# Tuning a nanobody against an SCP2 sterol-binding domain

The target is an SCP2 sterol-binding domain-containing protein from Chloroflexota.

Target sequence: MVERFDPEKVAGIDAAIQFDLSGDGGGMYWLRIAPSGVQTGEGSVDSPKMTLKASADDFATMIGGGLNPMQAFMTGKIKIQGDTGLALKLMPMING

Starting nanobody, numbered sequentially along the chain: QWQLVESGGGLVQAGGSLRLSCTASGFTSPILLTGWYRQTAGNEREWVAFISALGSTSYADSVKGRFTISRDNAKNTVYLQMNSLKPEDTAVYYCAAREDLENPKVHWGQGTPVTVSS

Here is the predicted structure of the unmutated complex.
């Protein structure tokens, strides 16, 4: 679940993000964005800044470039709990 | 109470330009995503362009380089500048907006028809 990040675009972000992916291949995953770099892992984090909910299939398709992130958010294939400002900041980074 | 009002559609010759507007009013929360869809008879609506509240944009491949989406926050209006129009751009264009990224509610305008003649 490692995403390509533009260092300039992630400047100033220090947050834990929870992923809650449903269906086959799903599960709980986390991403930590910090000045020192980006880390990921399996399981739940306490008090994430935001939680992204999606089916595992939709999420994989989006990360692979087959689903536009803004379309996914517009149609509800991806749902965000928590800091929507952070979600909007991260949205363009998914396209690379 | 809320409204999305599209305007600017009409008849134009191929190669011409139109500017569509979508003005929002009556929303109780800030709009986070605004976009344009279009629909031809007998088909599902297809996405055209999106803009976020932070100014990030995205375009369908079929319009990239010809269409530009922009926002005027002072007027609560999102624009779609359509250049180099082709007959296949003929459709009813709909404005769509999201206030909330958790709930799946999409707010739709009533549509503005665009006809591009050869």

Every structure and binding effect described here is a computational prediction rather than a measurement.

## Trial 1: R98H

R98H, in the binder's CDR3 loop, is predicted to impair binding severely. In the starting design, R98 lies against target M74 and hydrogen-bonds to the backbone of target F73 and M74. With histidine there, the model cannot place the nanobody reliably. The shorter, mostly neutral side chain probably cannot reproduce arginine's reach and hydrogen bonding. R98 stays.

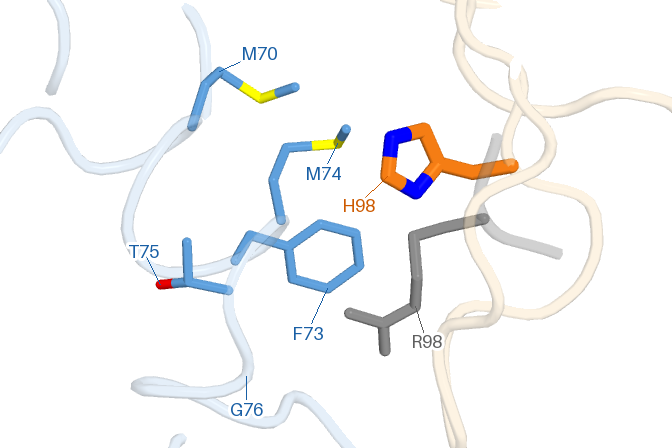
R98H near target F73 and M74, with the old side chain in gray, the new one in orange and target residues in blue. In every panel, a dashed line is a polar contact in that particular model; the text counts only contacts that most of the models share.

## Trial 2: L32V/R98Y

Pairing L32V in CDR1 with R98Y in CDR3 is expected to hurt badly, so the starting design stands. Binder L32 originally touches target T84 and L88, and the variant has no dependable binding geometry. Valine may fall short of that patch, or tyrosine may miss arginine's backbone hydrogen bonds, but the effects cannot be separated.

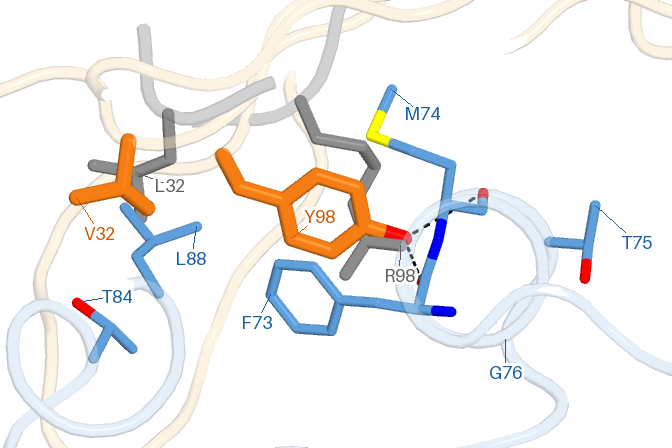
L32V/R98Y, shown with target F73, M74, T84 and L88.

## Trial 3: S56H/R98L/V106Y

S56H/R98L/V106Y underperforms the starting design in silico and is dropped. Beforehand, S56 in CDR2 rests on target P92, while R98 and V106 in CDR3 both meet target M74. The new contacts are uncertain. Leucine suits a methionine neighbor, but its side chain cannot donate hydrogen bonds, which may account for part of the loss.

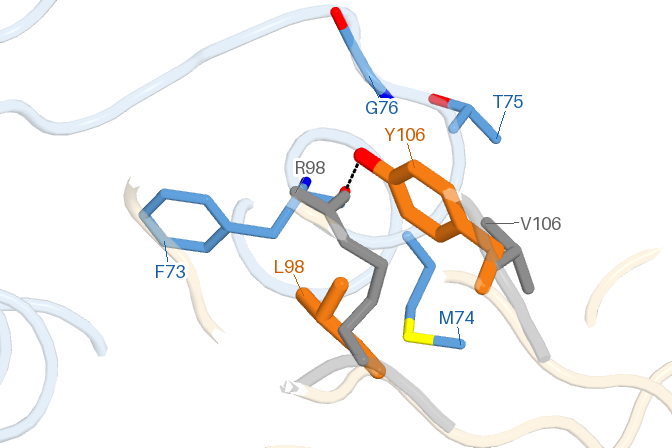
R98L and V106Y beside the target stretch from F73 to G76.

## Trial 4: L33Y/S56M/E102A

With L33Y/S56M/E102A, which changes each CDR, the nanobody is much less likely to bind, by the model. In the starting design, binder L33 nestles against target F73 and M74, S56 touches target P92, and E102 hydrogen-bonds to target Q81. No convincing complex emerges for the variant, and it is discarded. Tyrosine may crowd the hydrophobic patch, while alanine gives up glutamate's polar group.

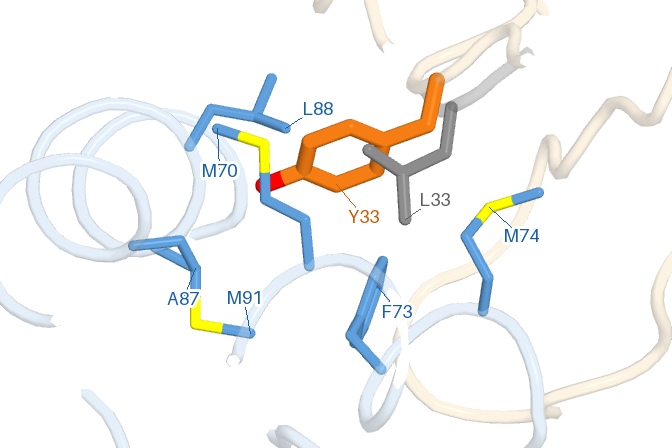
L33Y among target M70, F73, M74 and L88.

## Trial 5: L101I

L101I, in CDR3, is predicted to improve binding, and the variant becomes the best design so far. Leucine contacts target I80 and shares a backbone-to-backbone hydrogen bond with it. Isoleucine loses that bond but keeps the contact and extends to target F73 and T84. Moving the branch closer to the backbone seems to fit this largely nonpolar surface between strand and helices better.

The rest of the interface adjusts. The hydrogen bond to target Q71 passes from binder W47 to binder Y37. Binder R98 now leans on target F73 but loses its bond to the M74 backbone, and binder L32 lets go of target L88.

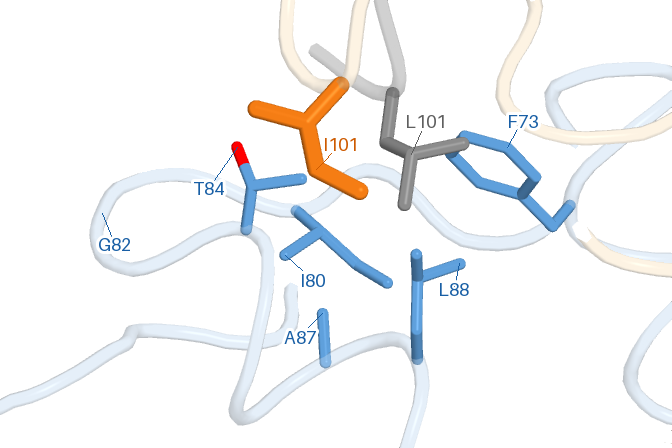
L101I with target F73, I80, T84 and A87.

## Trial 6: L32I/S52D/E99L

L32I/S52D/E99L outperforms the L101I design in silico, and all three substitutions are carried forward. In CDR1, position 32 trades target T84 for F73, a natural partner for isoleucine. In CDR2, S52 only grazes target M70, whereas D52 sits against target M70 and L88. Aspartate is an unusual match for these nonpolar residues, so its size may matter more than its charge. Position 99 in CDR3 makes no lasting target contact before or after. No one substitution can be credited with the gain.

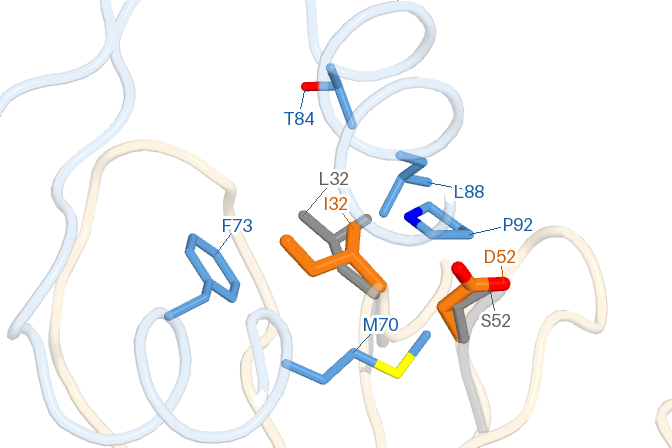
L32I and S52D alongside target M70, F73, T84 and L88.

## Trial 7: L33T/L54I/S56T

L33T in CDR1, combined with L54I/S56T in CDR2, is expected to hurt considerably and is not kept. In the best design so far, L33 touches target M70, F73 and M74, L54 meets target L88, and S56 meets target P92. The variant's placement is unresolved. A small, polar threonine plausibly underfills the space around position 33, although the new branching in CDR2 could also contribute.

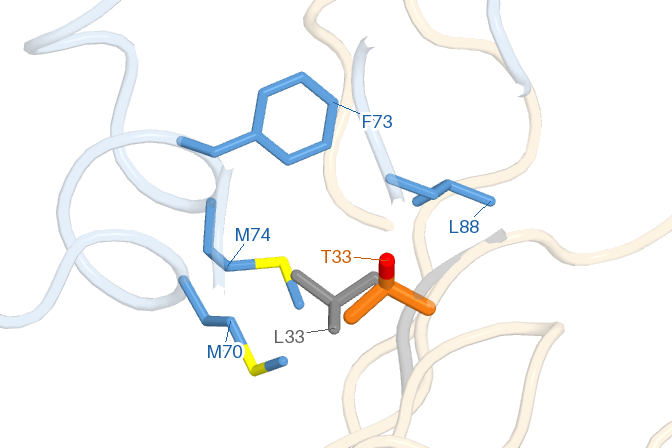
L33T laid onto the earlier design's pose, near target M70, F73 and M74.

## Trial 8: D52F

On its own, the CDR2 substitution D52F is predicted to impair binding sharply. Phenylalanine keeps aspartate's contacts with target M70 and L88 and adds M91 and P92. Binder I32 also reaches target L88, and binder S58 settles against target M70. These contacts do not explain the loss, and they show that a broader hydrophobic footprint need not give a better prediction. D52 remains.

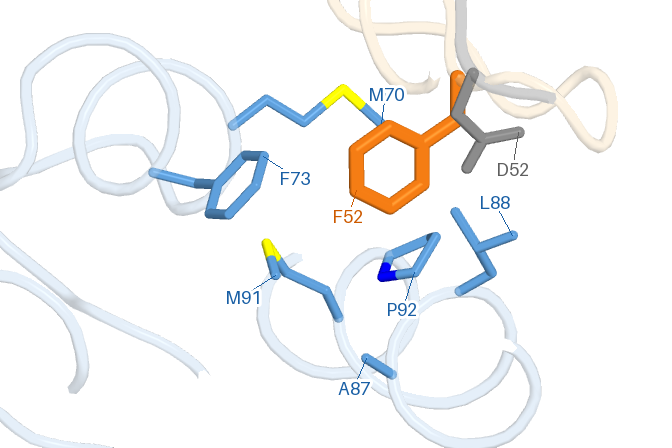
D52F amid target M70, L88, M91 and P92.

## Trial 9: D52E/S58N/A97N

D52E/S58N in CDR2 plus A97N in CDR3 makes binding far less likely, by the model. Before the change, binder D52 contacts target M70 and L88, S58 hydrogen-bonds to target N68, and A97 skims target M74. Afterward, the complex is too uncertain to interpret. Every side chain grows, so crowding or a misplaced hydrogen-bonding group is possible. None of the three is retained.

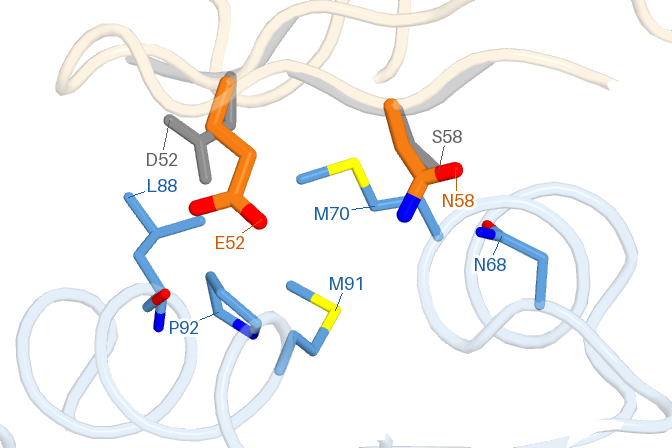
D52E and S58N overlaid on the earlier design's pose, with target N68, M70 and L88.

## Trial 10: G35S/D52L/A53I

The G35S/D52L/A53I variant underperforms in silico by a wide margin and is set aside. G35 in CDR1 and A53 in CDR2 lie just at the edge of target M74 and L88, respectively, while binder D52 meets target M70 and L88. Larger side chains might seem able to tighten these contacts, yet the model finds no trustworthy arrangement. There may be less spare room than the light contacts suggest.

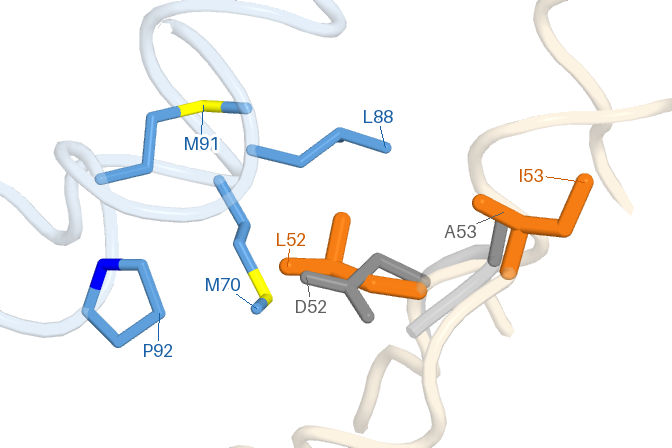
D52L and A53I placed on the earlier design's pose, beside target M70, L88 and P92.

## Trial 11: A96W/R98W/I101L

Changing CDR3 with A96W/R98W/I101L is expected to hurt greatly, leaving the best design so far unchanged. In that design, A96 hardly reaches target M74, R98 bonds to the target F73 backbone, and I101 sits among target F73, I80, T84 and A87. The variant's contacts cannot be read with confidence. It adds bulky rings, removes the arginine and reverses the favorable change from trial 5, any of which could contribute.

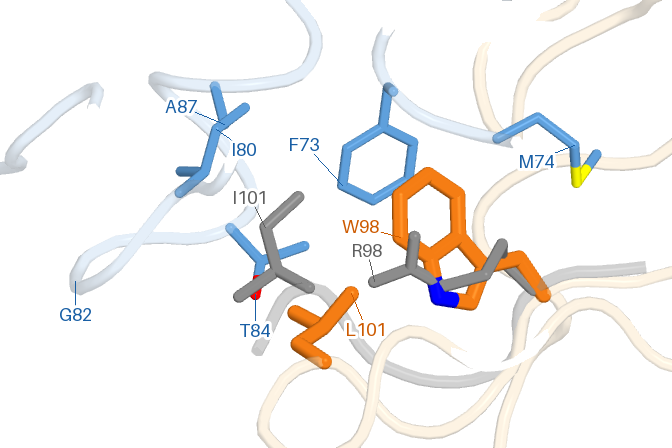
I101L and R98W superimposed on the earlier design's pose, near target F73, M74, I80 and T84.

## Trial 12: A97T/K105R

Changing CDR3 with A97T/K105R is expected to help, and the pair joins the best design so far. Like the alanine before it, T97 only brushes target M74, and neither lysine nor arginine at binder position 105 holds a steady contact. Direct contacts therefore offer no explanation. An effect on the loop's shape is conceivable, but neither substitution is tested alone.

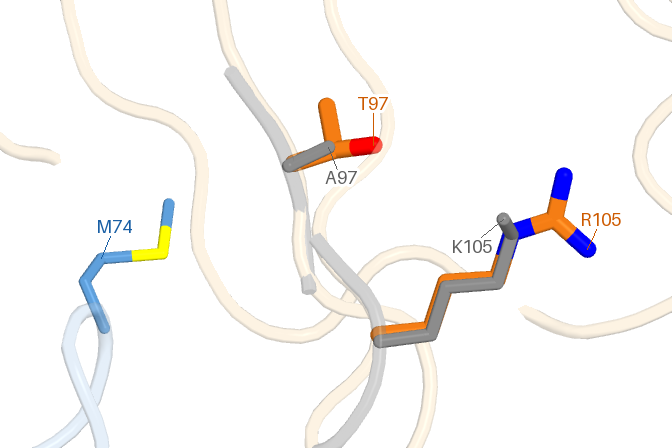
A97T/K105R shown with target M74.

## Trial 13: R98W/E102S

R98W/E102S, also in CDR3, is predicted to impair binding heavily and goes no further. Binder R98 had been lying against target F73 and M74 while bonding to the F73 backbone. Binder E102 had been touching target Q81 and bonding to the backbone of target G82. The variant lacks a well-defined bound position, perhaps because rigid tryptophan and short serine cannot reach those backbone groups as the long, flexible originals do.

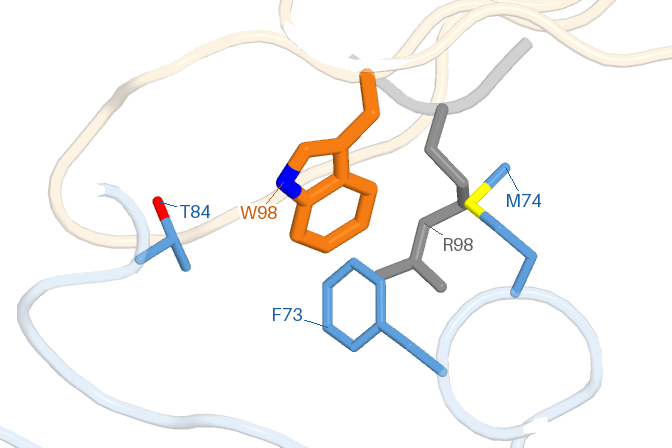
R98W next to target F73, M74 and T84.

## Trial 14: L54Q/I101T

With L54Q in CDR2 and I101T in CDR3, the design strongly underperforms in silico, so neither is adopted. L54 normally rests on target L88 and K89, and I101 covers target F73, I80, T84 and A87. Where the replacements sit is unclear. Threonine preserves isoleucine's branching but is smaller, and both new residues are polar, suggesting that lost hydrophobic contact is the problem.

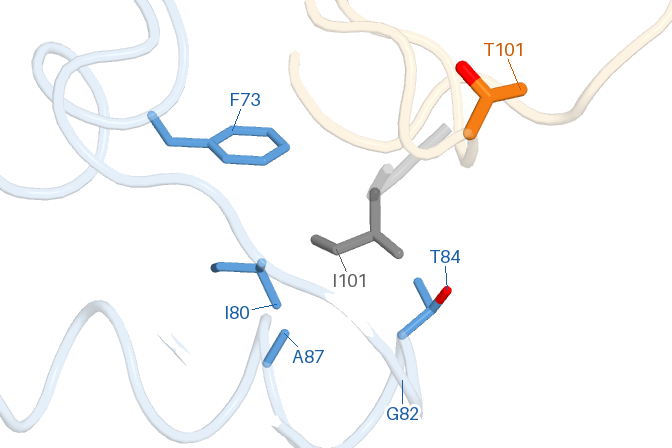
I101T mapped onto the earlier design's pose, among target F73, I80, T84 and A87.

## Trial 15: L54D

L54D alone leaves the nanobody much less likely to bind, by the model. This CDR2 leucine lies against target L88 and K89, so an aspartate could in principle pair with the lysine. No reliable complex is predicted, however, and L54 stays. The likely reading is that L88 and the hydrocarbon stem of K89 present a greasy surface that suits leucine better than a short, charged group.

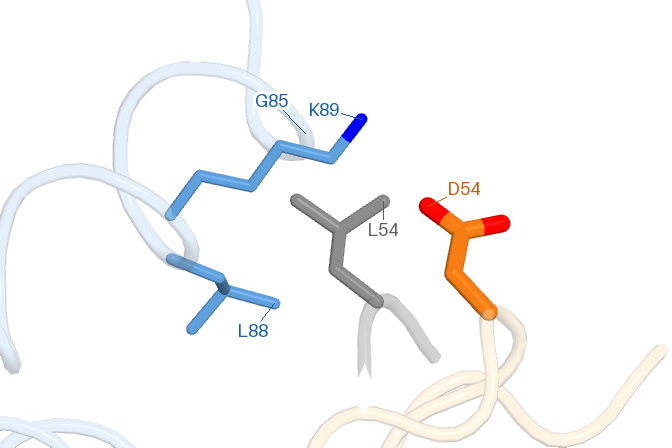
L54D beside target G85, L88 and K89.

## Trial 16: L33K/D52G/E102A

L33K/D52G/E102A, spanning the three CDRs, is expected to hurt substantially and is not carried forward. Binder L33 had contacted target M70, F73 and M74, D52 had touched target M70, and E102 had engaged target Q81 and G82. The model cannot settle on a placement for the variant. Burying lysine's charge in the hydrophobic patch is probably costly, though trimming the other side chains may matter too.

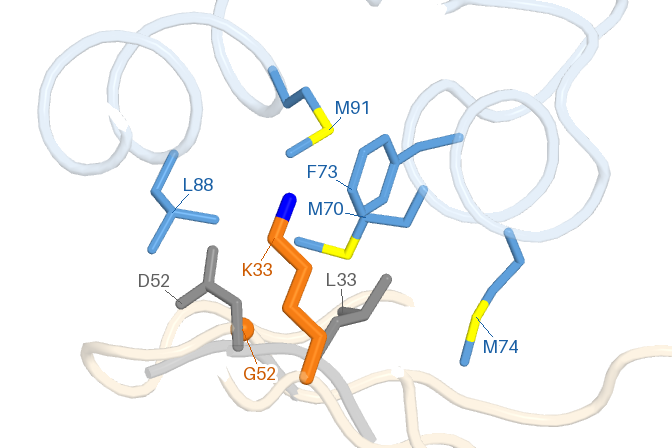
L33K and D52G laid over the earlier design's pose, with target M70, F73, M74 and L88.

## The best design

The overall best is the design from trial 12, which carries L32I/S52D/A97T/E99L/L101I/K105R. It far outperforms the starting nanobody in silico, and its interface is predicted with confidence.

Final sequence: QWQLVESGGGLVQAGGSLRLSCTASGFTSPIILTGWYRQTAGNEREWVAFIDALGSTSYADSVKGRFTISRDNAKNTVYLQMNSLKPEDTAVYYCATRLDIENPRVHWGQGTPVTVSS

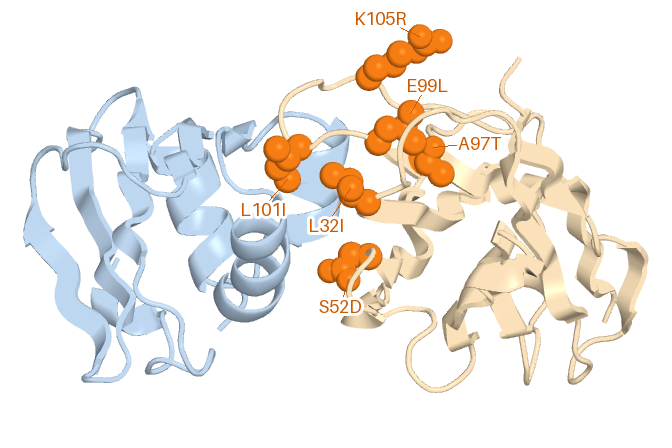
The whole final complex, with the target in pale blue, the binder in pale orange and side chains that differ from the start as orange spheres.

## What this target wants from a binder

The predictions favor hydrophobic cover for the target helix bearing M70, F73 and M74, supplied by binder I32, L33, F50 and V106. Isoleucine is preferred over leucine at binder position 101, where it spans target F73, I80, T84 and A87. Leucine suits binder position 54, against target L88 and K89, with S56 nearby on target P92.

Around this core, the favored design makes well-placed hydrogen bonds. Binder R98 and E102 reach the target backbone at F73 and G82, respectively, and binder S58 bonds to target N68. In the framework, Y37 bonds to target Q71, while W47 rests on target N68 and Q71.

The predictions argue against replacing R98, since every variant lacking it fares worse, and against aspartate at binder position 54 or phenylalanine at 52, where the compact aspartate is retained. Changes to L33 or E102 and a polar residue at 101 also look unfavorable, although that evidence comes only from combined substitutions. Overall, the model favors modest adjustments of shape that preserve the hydrophobic core and its polar anchors over added aromatic bulk.